# Side chains at the interface of a helical minibinder

The target is a proteophosphoglycan from Sphingomonadales, possibly a single domain of it.

Target sequence: MPYEPPPELSGLSLAEIAELVAARKLPPVSQWKPSLIEDSHMRIASDGRWYHEGSAIRRPAMVRAFASLLTRNEDGQHWLITPSQKLSIEVEDAAFIAVDLKREGSDIAFRLNTDDLVIAGPDHPIRSHGDPDTPALYLGVRNGTEARLNRSTYAQLVEIALEQDELAVTSGGATFSLIPA

Starting binder: HSKSASEDELDAILEALEEALEILEILFEAMEKKGGDDEGVKKLKSLAKMLIDMIFKIMMKALDEEKKSRRRRR

Structure prediction before any mutation:
């Protein structure tokens, strides 16, 4: 029924739905043990664009759906995980791009190129790394994946840090240094 | 005109399938919080897994067919 709305989630507010979506333990990807390991022939470029066999994936809904299946393990390798398949995917820098931010009370919320909203905090930490000449900031997203802050979002975050006379920001009850360790 | 509407219908179906996957993941999480060992929860988990695999295959097929129709001539 292509135009029928999905079932109502009565009894859950929008905030509760967002919390469930942001909950740790998305068991579909981290707990599935697919028997088939293959190459997806997909690549996420450093600007966040997705390609399949060299052709851009242009439908945002498809990008969002594929991105919901991403995981990044401790060695930095990315995978698309379904119940039956584990597919390698090449990621040039980060799987997501943080393209904007805004202050929400005492929190900092980032908008990703997939239109996800992520509130920085202990579950979504801000990390800096790279050499001092080309610093880069990353935001933890889910399942080990990260978002690279684009240039304008990086600049906005630095402006917030400088308002407080230090190169650090506070969000979600945690403080994050913008200085590479 | 009318041929264009058929292609728009396919786009709407793909968006509905993507939304269904997100909603099923949310419902799957909510059901697990309330009772992970319940028989009904186990059946919903199995259905959600099958649906996720099916949606993934449909998306991969759509990418292959879109690429063929756009790049077949060179």
């Amino acid at each position: 029924m292509p135009y029928e709305p999905p079932p109502e989630l009565s009894g859950l507010s929008l905030a509760e739905i967002a919390e469930l979506v942001a909950a740790r333990k998305l068991p579909p990807v981290s707990q599935w043990k697919p028997s088939l390991i293959e190459d997806s022939h997909m690549r996420i470029a450093s600007d966040g664009r997705w390609y399949h066999e060299g052709s851009a994936i242009r439908r945002p809904a498809m990008v969002r759906a594929f991105a919901s299946l991403l995981t990044r393990n401790e060695d930095g390798q990315h995978w698309l995980i379904t119940p039956s398949q584990k597919l390698s995917i090449e990621v040039e820098d980060a799987a997501f791009i943080a393209v904007d931010l805004k202050r929400e009370g005492s929190d900092i919320a980032f908008r990703l190129n997939t239109d996800d909203l992520v509130i920085a905090g202990p579950d979504h930490p801000i990390r800096s790394h790279g050499d001092p000449d080309t610093p880069a900031l990353y935001l933890g997203v889910r399942n080990g994946t990260e978002a690279r802050l684009n240039r304008s979002t990086y600049a906005q975050l630095v402006e917030i840090a400088l308002e407080q006379d230090e190169l650090a920001v506070t969000s979600g009850g945690a403080t994050f240094s913008l200085i590479p360790a | 005109h009318s041929k264009s509407a058929s292609e728009d219908e396919l786009d709407a179906i793909l968006e509905a399938l993507e939304e269904a996957l997100e909603i099923l993941e949310i419902l799957f999480e909510a059901m697990e919080k309330k009772g992970g060992d319940d028989e009904g929860v186990k059946k919903l988990k199995s259905l959600a897994k099958m649906l996720i695999d099916m949606i993934f295959k449909i998306m991969m097929k759509a990418l292959d067919e879109e690429k063929k129709s756009r790049r077949r001539r060179r």

All structures and effects described here are computed, and none is measured by experiment.

## The target's K25 loop and M42 patch

Round 1 makes the change E25N in helix 1 of the binder, and predicted binding rises. The glutamate only grazes target S68 and L69, whereas the asparagine lies against target K25, L26 and P27 and hydrogen-bonds to the backbone of K25. A short, neutral amide probably suits this loop because it can donate a hydrogen bond and sit close without burying a charge. The variant becomes the parent sequence, the best design so far, on which further changes are made and judged.

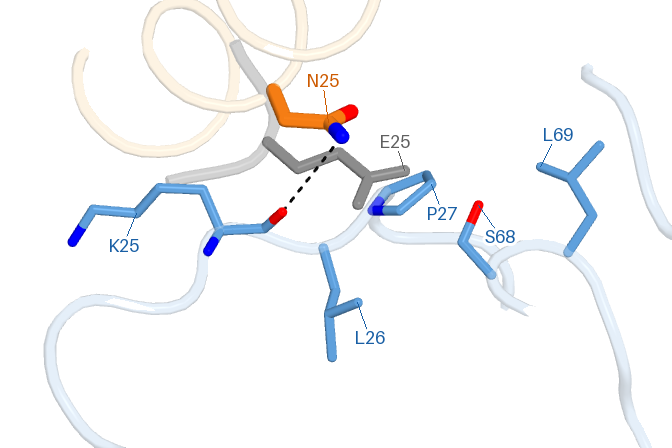
E25N beside target K25, L26, P27, S68 and L69, with the old side chain gray, the new one orange and the target's residues blue. The close-ups each come from a single predicted structure, whose polar contacts are dashed; the text follows the consensus of the predictions, so the two can differ.

Round 2 tries M60W in helix 2, which on this prediction would make binding weaker. The methionine rests against target M42, H52 and F66. Tryptophan keeps these partners and also reaches target S40 and L87, but binder F56 loses its hold on target T82 and L87. The rigid ring seems to gain its contacts at a neighbor's expense, so M60 stays.

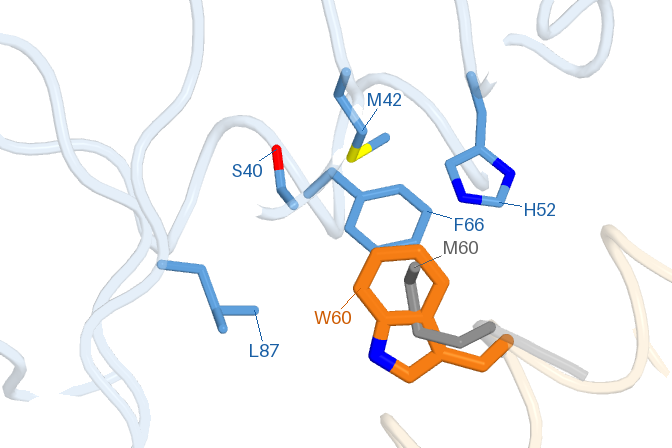
M60W with target S40, M42, H52, F66 and L87.

## The rim of the interface

In round 3, the E19Y variant's modelled binding strength persists. This helix 1 position trades contact with target M1 for contact with P2 and Y3, including a hydrogen bond to the Y3 backbone. Chain ends are often mobile, which may be why holding this one differently brings no gain. The change is not kept.

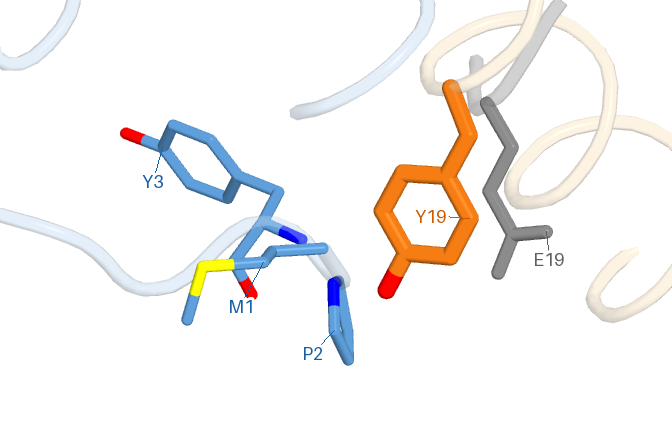
E19Y with target M1, P2 and Y3.

Given E66T in round 4, predicted binding stays level. The glutamate, late in helix 2, forms a salt bridge with target R59, while threonine has no lasting partner. The bridge appears dispensable, as ion pairs exposed to water often are. The parent sequence keeps E66.

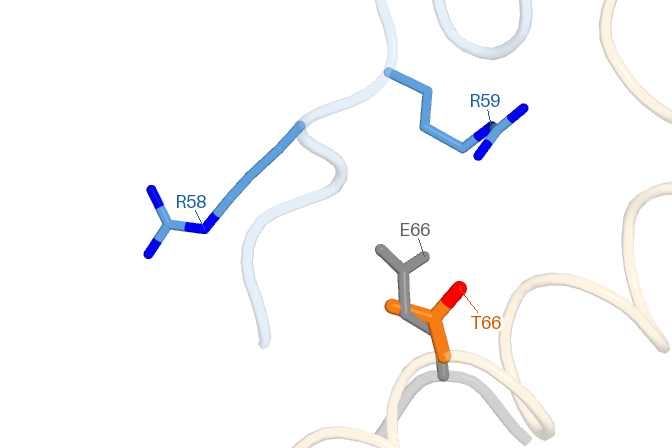
E66T with target R58 and R59.

Round 5 introduces K49H in helix 2, and computed binding is about the same. Both side chains lie against target W32 and P83, and histidine adds a hydrogen bond to W32. Elsewhere, helix 1 gains some nonpolar contacts but loses the bonds from binder E18 to target R64 and from binder N25 to target K25. Gains and losses may cancel, and K49 remains.

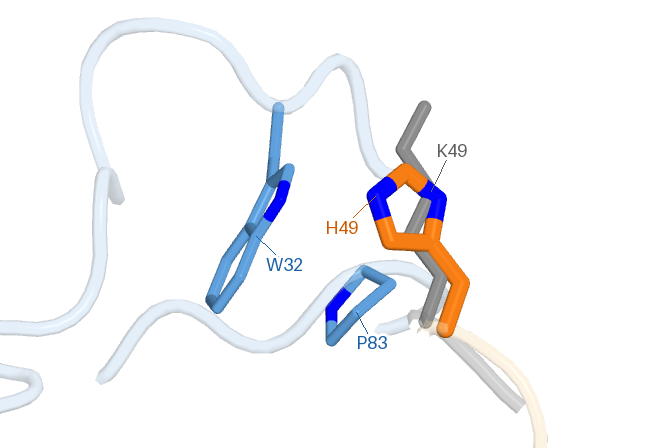
K49H with target W32 and P83.

For round 6's variant, E18G+I26D in helix 1, the expected strength of binding shrinks. Glycine gives up the glutamate's contact with target A61 and salt bridge to R64. Aspartate pairs with target R142, where isoleucine leaned on target K25. The binder also settles differently, drawing its N25 away from the K25 loop. Glycine tends to destabilize helices, but either change could be responsible, and neither is kept.

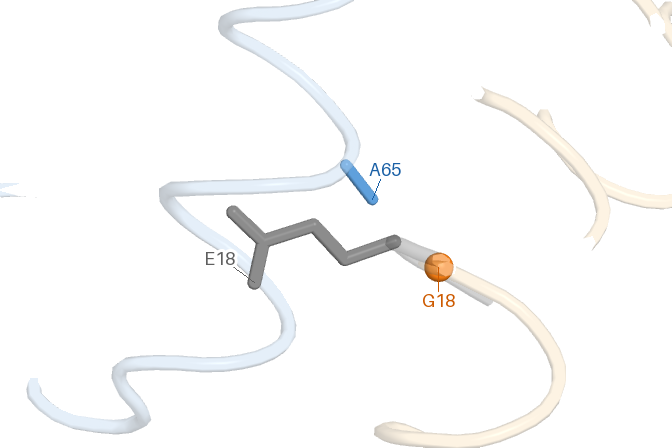
E18G near target A65, with the old binder laid onto the new pose.

## The face around target F66 and its borders

Round 7 combines M60N+R70S, and predicted binding drops. Asparagine only brushes target M42 and F66 and no longer meets H52. Serine, near the end of helix 2, removes a positive charge from beside target R58, which should do little harm. Position 60 is thus the likelier cause, and together with round 2 this suggests a need for a flexible, nonpolar side chain of moderate size. The pair is set aside.

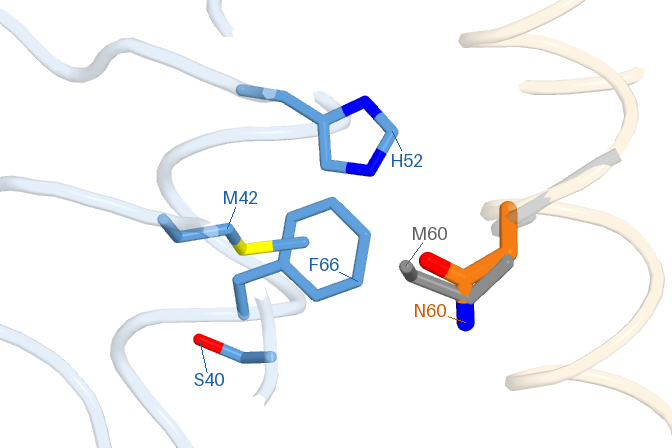
M60N with target S40, M42, H52 and F66.

In round 8, E22F+E32S would leave binding no different, by this prediction. In helix 1, phenylalanine reaches target K25 from a position that had no stable partner, while binder N25 loses its hydrogen bond to that residue. Position 32 merely skims target Q31 before and after. One contact may simply replace another, and the parent sequence stands.

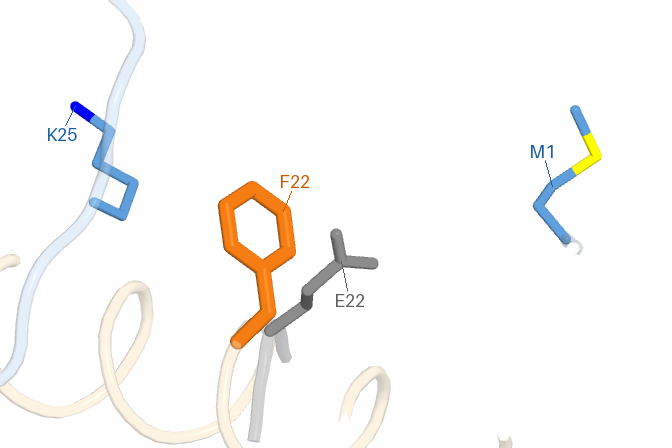
E22F with target M1 and K25.

With F56L+M59L in round 9, modelled binding weakens. The phenylalanine in helix 2 spans target F66, L69, T82 and L87, but leucine reaches only T82. At binder position 59, leucine keeps the methionine's contacts with target A65 and F66. The binder moves, loosening helix 1 from target R64 and K25. Losing the ring is a plausible cause, though it is not tested alone, and both changes are dropped.

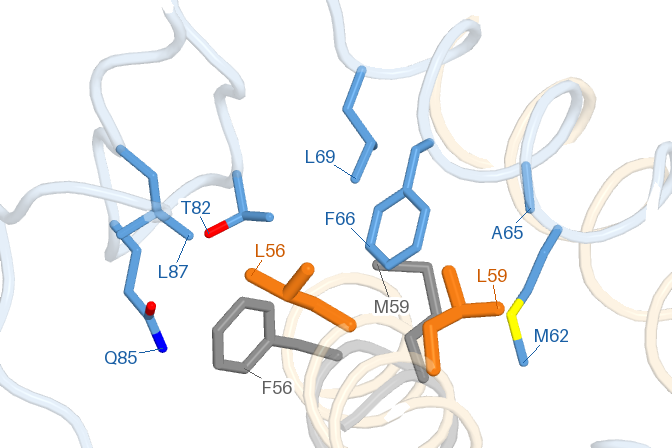
F56L+M59L with target M62, A65, F66, L69, T82 and L87, the old binder laid onto the new pose.

Given E29Y+L63E in round 10, predicted binding falls sharply. Tyrosine forfeits a salt bridge from helix 1 to target K25. In helix 2, the leucine sits among target H52, I57, M62 and F66; glutamate hydrogen-bonds to H52 but loses F66. A single bond is unlikely to repay the cost of placing a charge in such nonpolar surroundings, although this pair cannot separate the two effects. Neither change is retained.

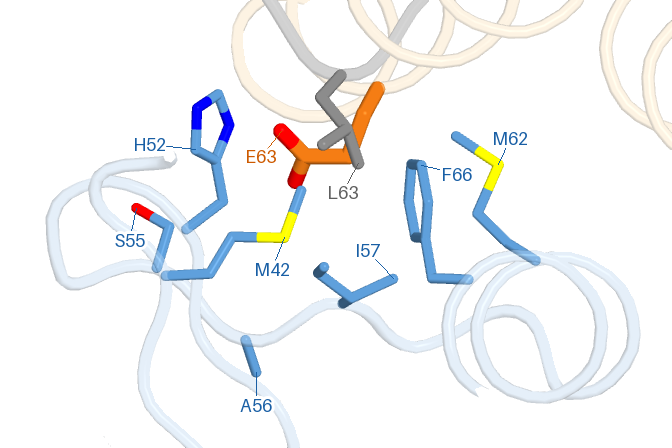
L63E with target H52, I57, M62 and F66.

Round 11 tests F56S+E66W, which would make computed binding far weaker. The binder can no longer be placed on the target with confidence, so there are no new contacts to read. Serine presumably leaves bare the nonpolar surface that binder F56 covered, and tryptophan cannot form the salt bridge to target R59. Round 4 suggests that bridge is expendable, which points to F56S, but the bulky tryptophan may also interfere. The variant is discarded.

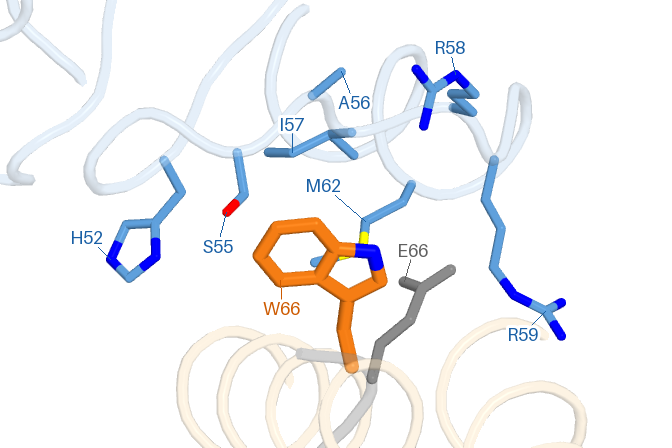
E66W with target H52, I57, R58, R59 and M62.

For the F56L+E66D variant of round 12, predicted binding strength declines. Leucine touches target L69 and T82 but misses F66 and L87, and binder M60 loses target H52. The shorter aspartate hardly reaches target R59. Every variant lacking binder F56 fares worse, suggesting that this broad patch calls for an aromatic ring. The parent sequence still carries only E25N.

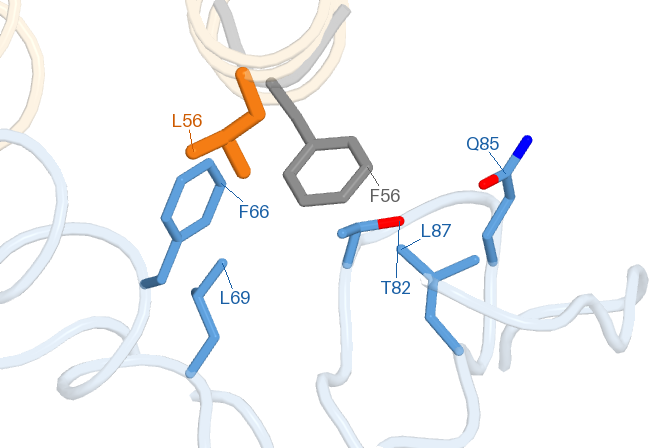
F56L with target F66, L69, T82, Q85 and L87.

## The target's S84 loop and contacts along both helices

Round 13 brings D53E+R70H to helix 2, and predicted binding rises. Like the aspartate, glutamate hydrogen-bonds to target T82 and to the side chain and backbone of S84. Histidine has no regular partner, but it removes the arginine's charge from beside target R58. Helix 1 also adjusts, with binder E18 gaining target K25 as binder N25 loses it. Longer reach or reduced repulsion could explain the gain, and the contacts do not say which. Both changes join E25N in the parent sequence.

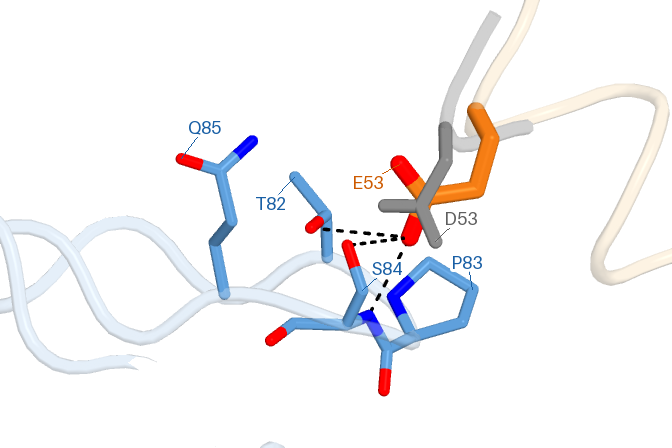
D53E with target T82, P83, S84 and Q85.

On the prediction for round 14, M59L+E66D would weaken binding. In this parent sequence, binder M59 touches target M62 as well as A65 and F66, and the branched leucine loses M62. Aspartate forms salt bridges with target R58 and R59. Methionine's reach may matter more than added charge pairing at the edge, though neither change is isolated. Both are left out.

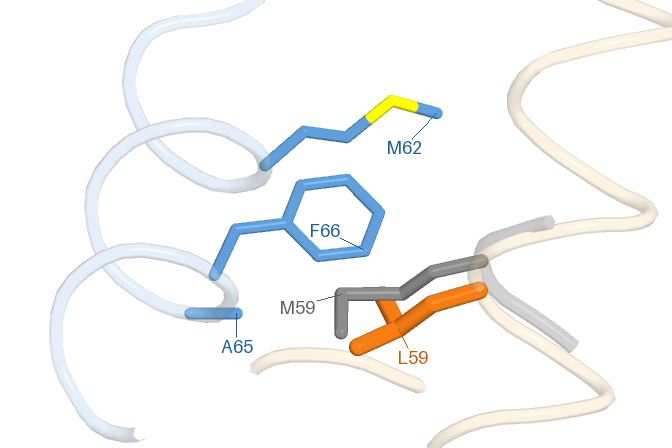
M59L with target M62, A65 and F66.

For the E22Q variant in round 15, expected binding strength shrinks. Binder E22 now lies against target R24 and K25, with a hydrogen bond between its backbone and that of R24. Glutamine holds none of these, and other helix 1 contacts rearrange. The negative charge may help draw the helix toward this basic loop. That role seems to depend on context, since E22 had no stable partner in round 8 and was replaced, alongside E32S, without evident cost. E22 stays.

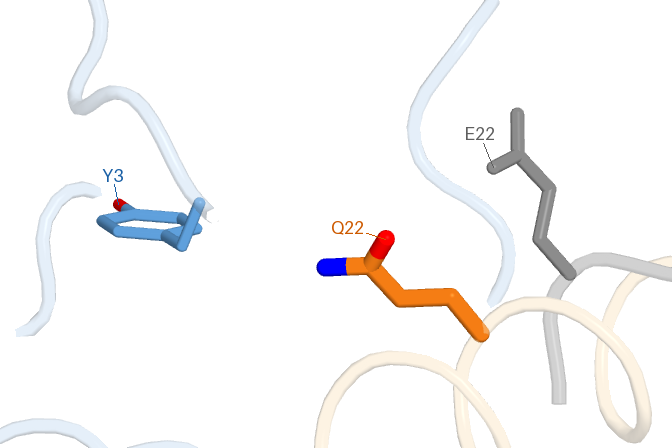
E22Q near target Y3, with the old binder laid onto the new pose.

Given L21M+E53S in round 16, modelled binding drops. Methionine in helix 1 loses the leucine's contacts with target K25 and P27. Serine still hydrogen-bonds to target S84 but lets go of its backbone, and of T82 and P83. Serine is probably too short to engage the whole loop, but both positions lose contacts and either could account for the result. The pair is not adopted.

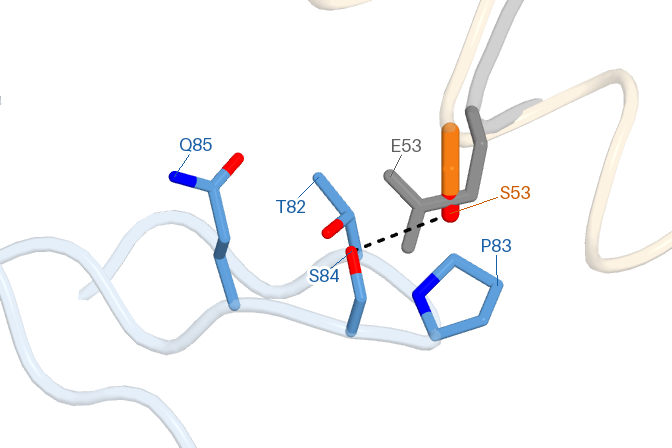
E53S with target T82, P83, S84 and Q85.

Round 17 takes L63E alone, and predicted binding becomes far weaker. Glutamate stays among target H52, I57 and M62 but again loses F66, this time with no hydrogen bond to H52. The change is therefore enough by itself to produce a large loss like that of round 10, most likely because it buries a charge in a nonpolar pocket. L63 is retained.

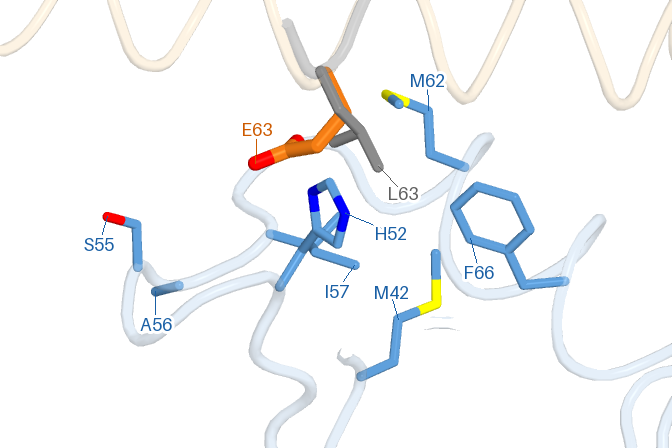
L63E with target M42, H52, I57, M62 and F66.

For round 18's L21F+I52L variant, computed binding strength grows. Position 21 leaves target K25 and P27, and its new ring lies on target A65 and L69. In helix 2, leucine keeps the isoleucine's contact with target W32 but gives up P27 and P83. The binder reseats, with its E15 meeting target P2 and its E18 pairing with target R59. The ring plausibly extends the nonpolar core beside binder F56, though the credit belongs to the pair. Both changes are carried forward.

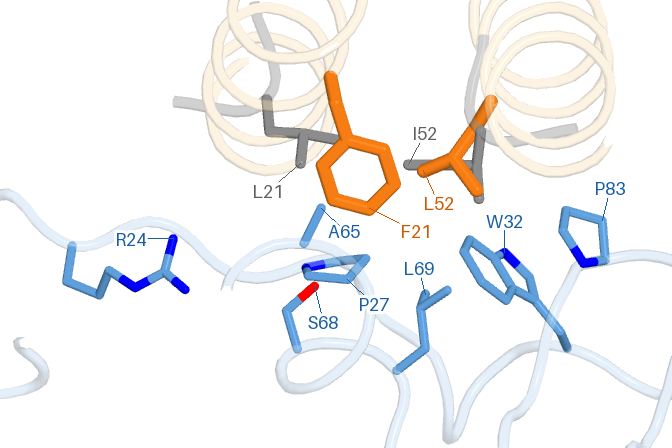
L21F+I52L with target P27, W32, A65, L69 and P83.

## The whole interface

The best design carries L21F+E25N+L52 in place of I52, together with D53E+R70H. Its interface is modelled with confidence, and it is predicted to bind far better than the starting binder.

Final binder: HSKSASEDELDAILEALEEAFEILNILFEAMEKKGGDDEGVKKLKSLAKMLLEMIFKIMMKALDEEKKSHRRRR

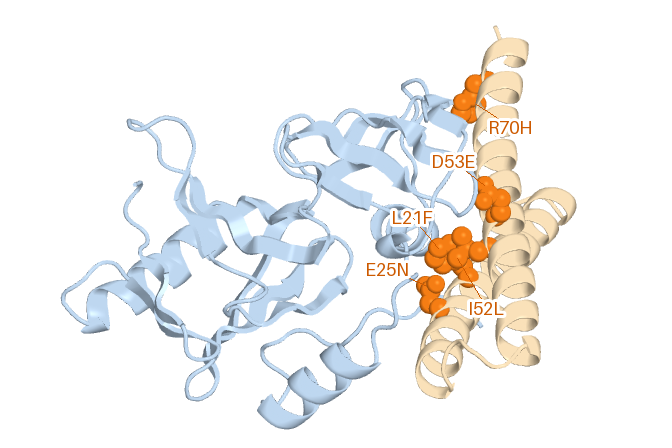
The final complex, with the target pale blue, the binder pale orange and the side chains that differ from the start as orange spheres.

The predictions favor a nonpolar core on helix 2, gathered around target F66. Binder position 56 appears to need an aromatic ring that also covers target L69, T82 and L87. Positions 59 and 60 do best with methionine, reaching target M62 and M42 respectively, and position 63 with leucine, between target H52, I57 and M62. Phenylalanine at binder position 21, over target A65 and L69, is favored in combination with leucine at 52, against target W32.

Around that core, the predictions favor polar side chains matched to the target's loops. These are asparagine at binder position 25 for target K25 to P27, glutamate at 22 for target R24, and glutamate at 53 for target T82 to Q85, the last arriving together with histidine at 70. Binder positions 19, 49 and 66 tolerate the single changes tried, without benefit.

The clearest thing to avoid is a negative charge at binder position 63. The predictions also disfavor tryptophan at 60 and glutamine at 22 and, on the less direct evidence of paired changes, smaller side chains at 53, 56 and 60, leucine at 59 and glycine at 18.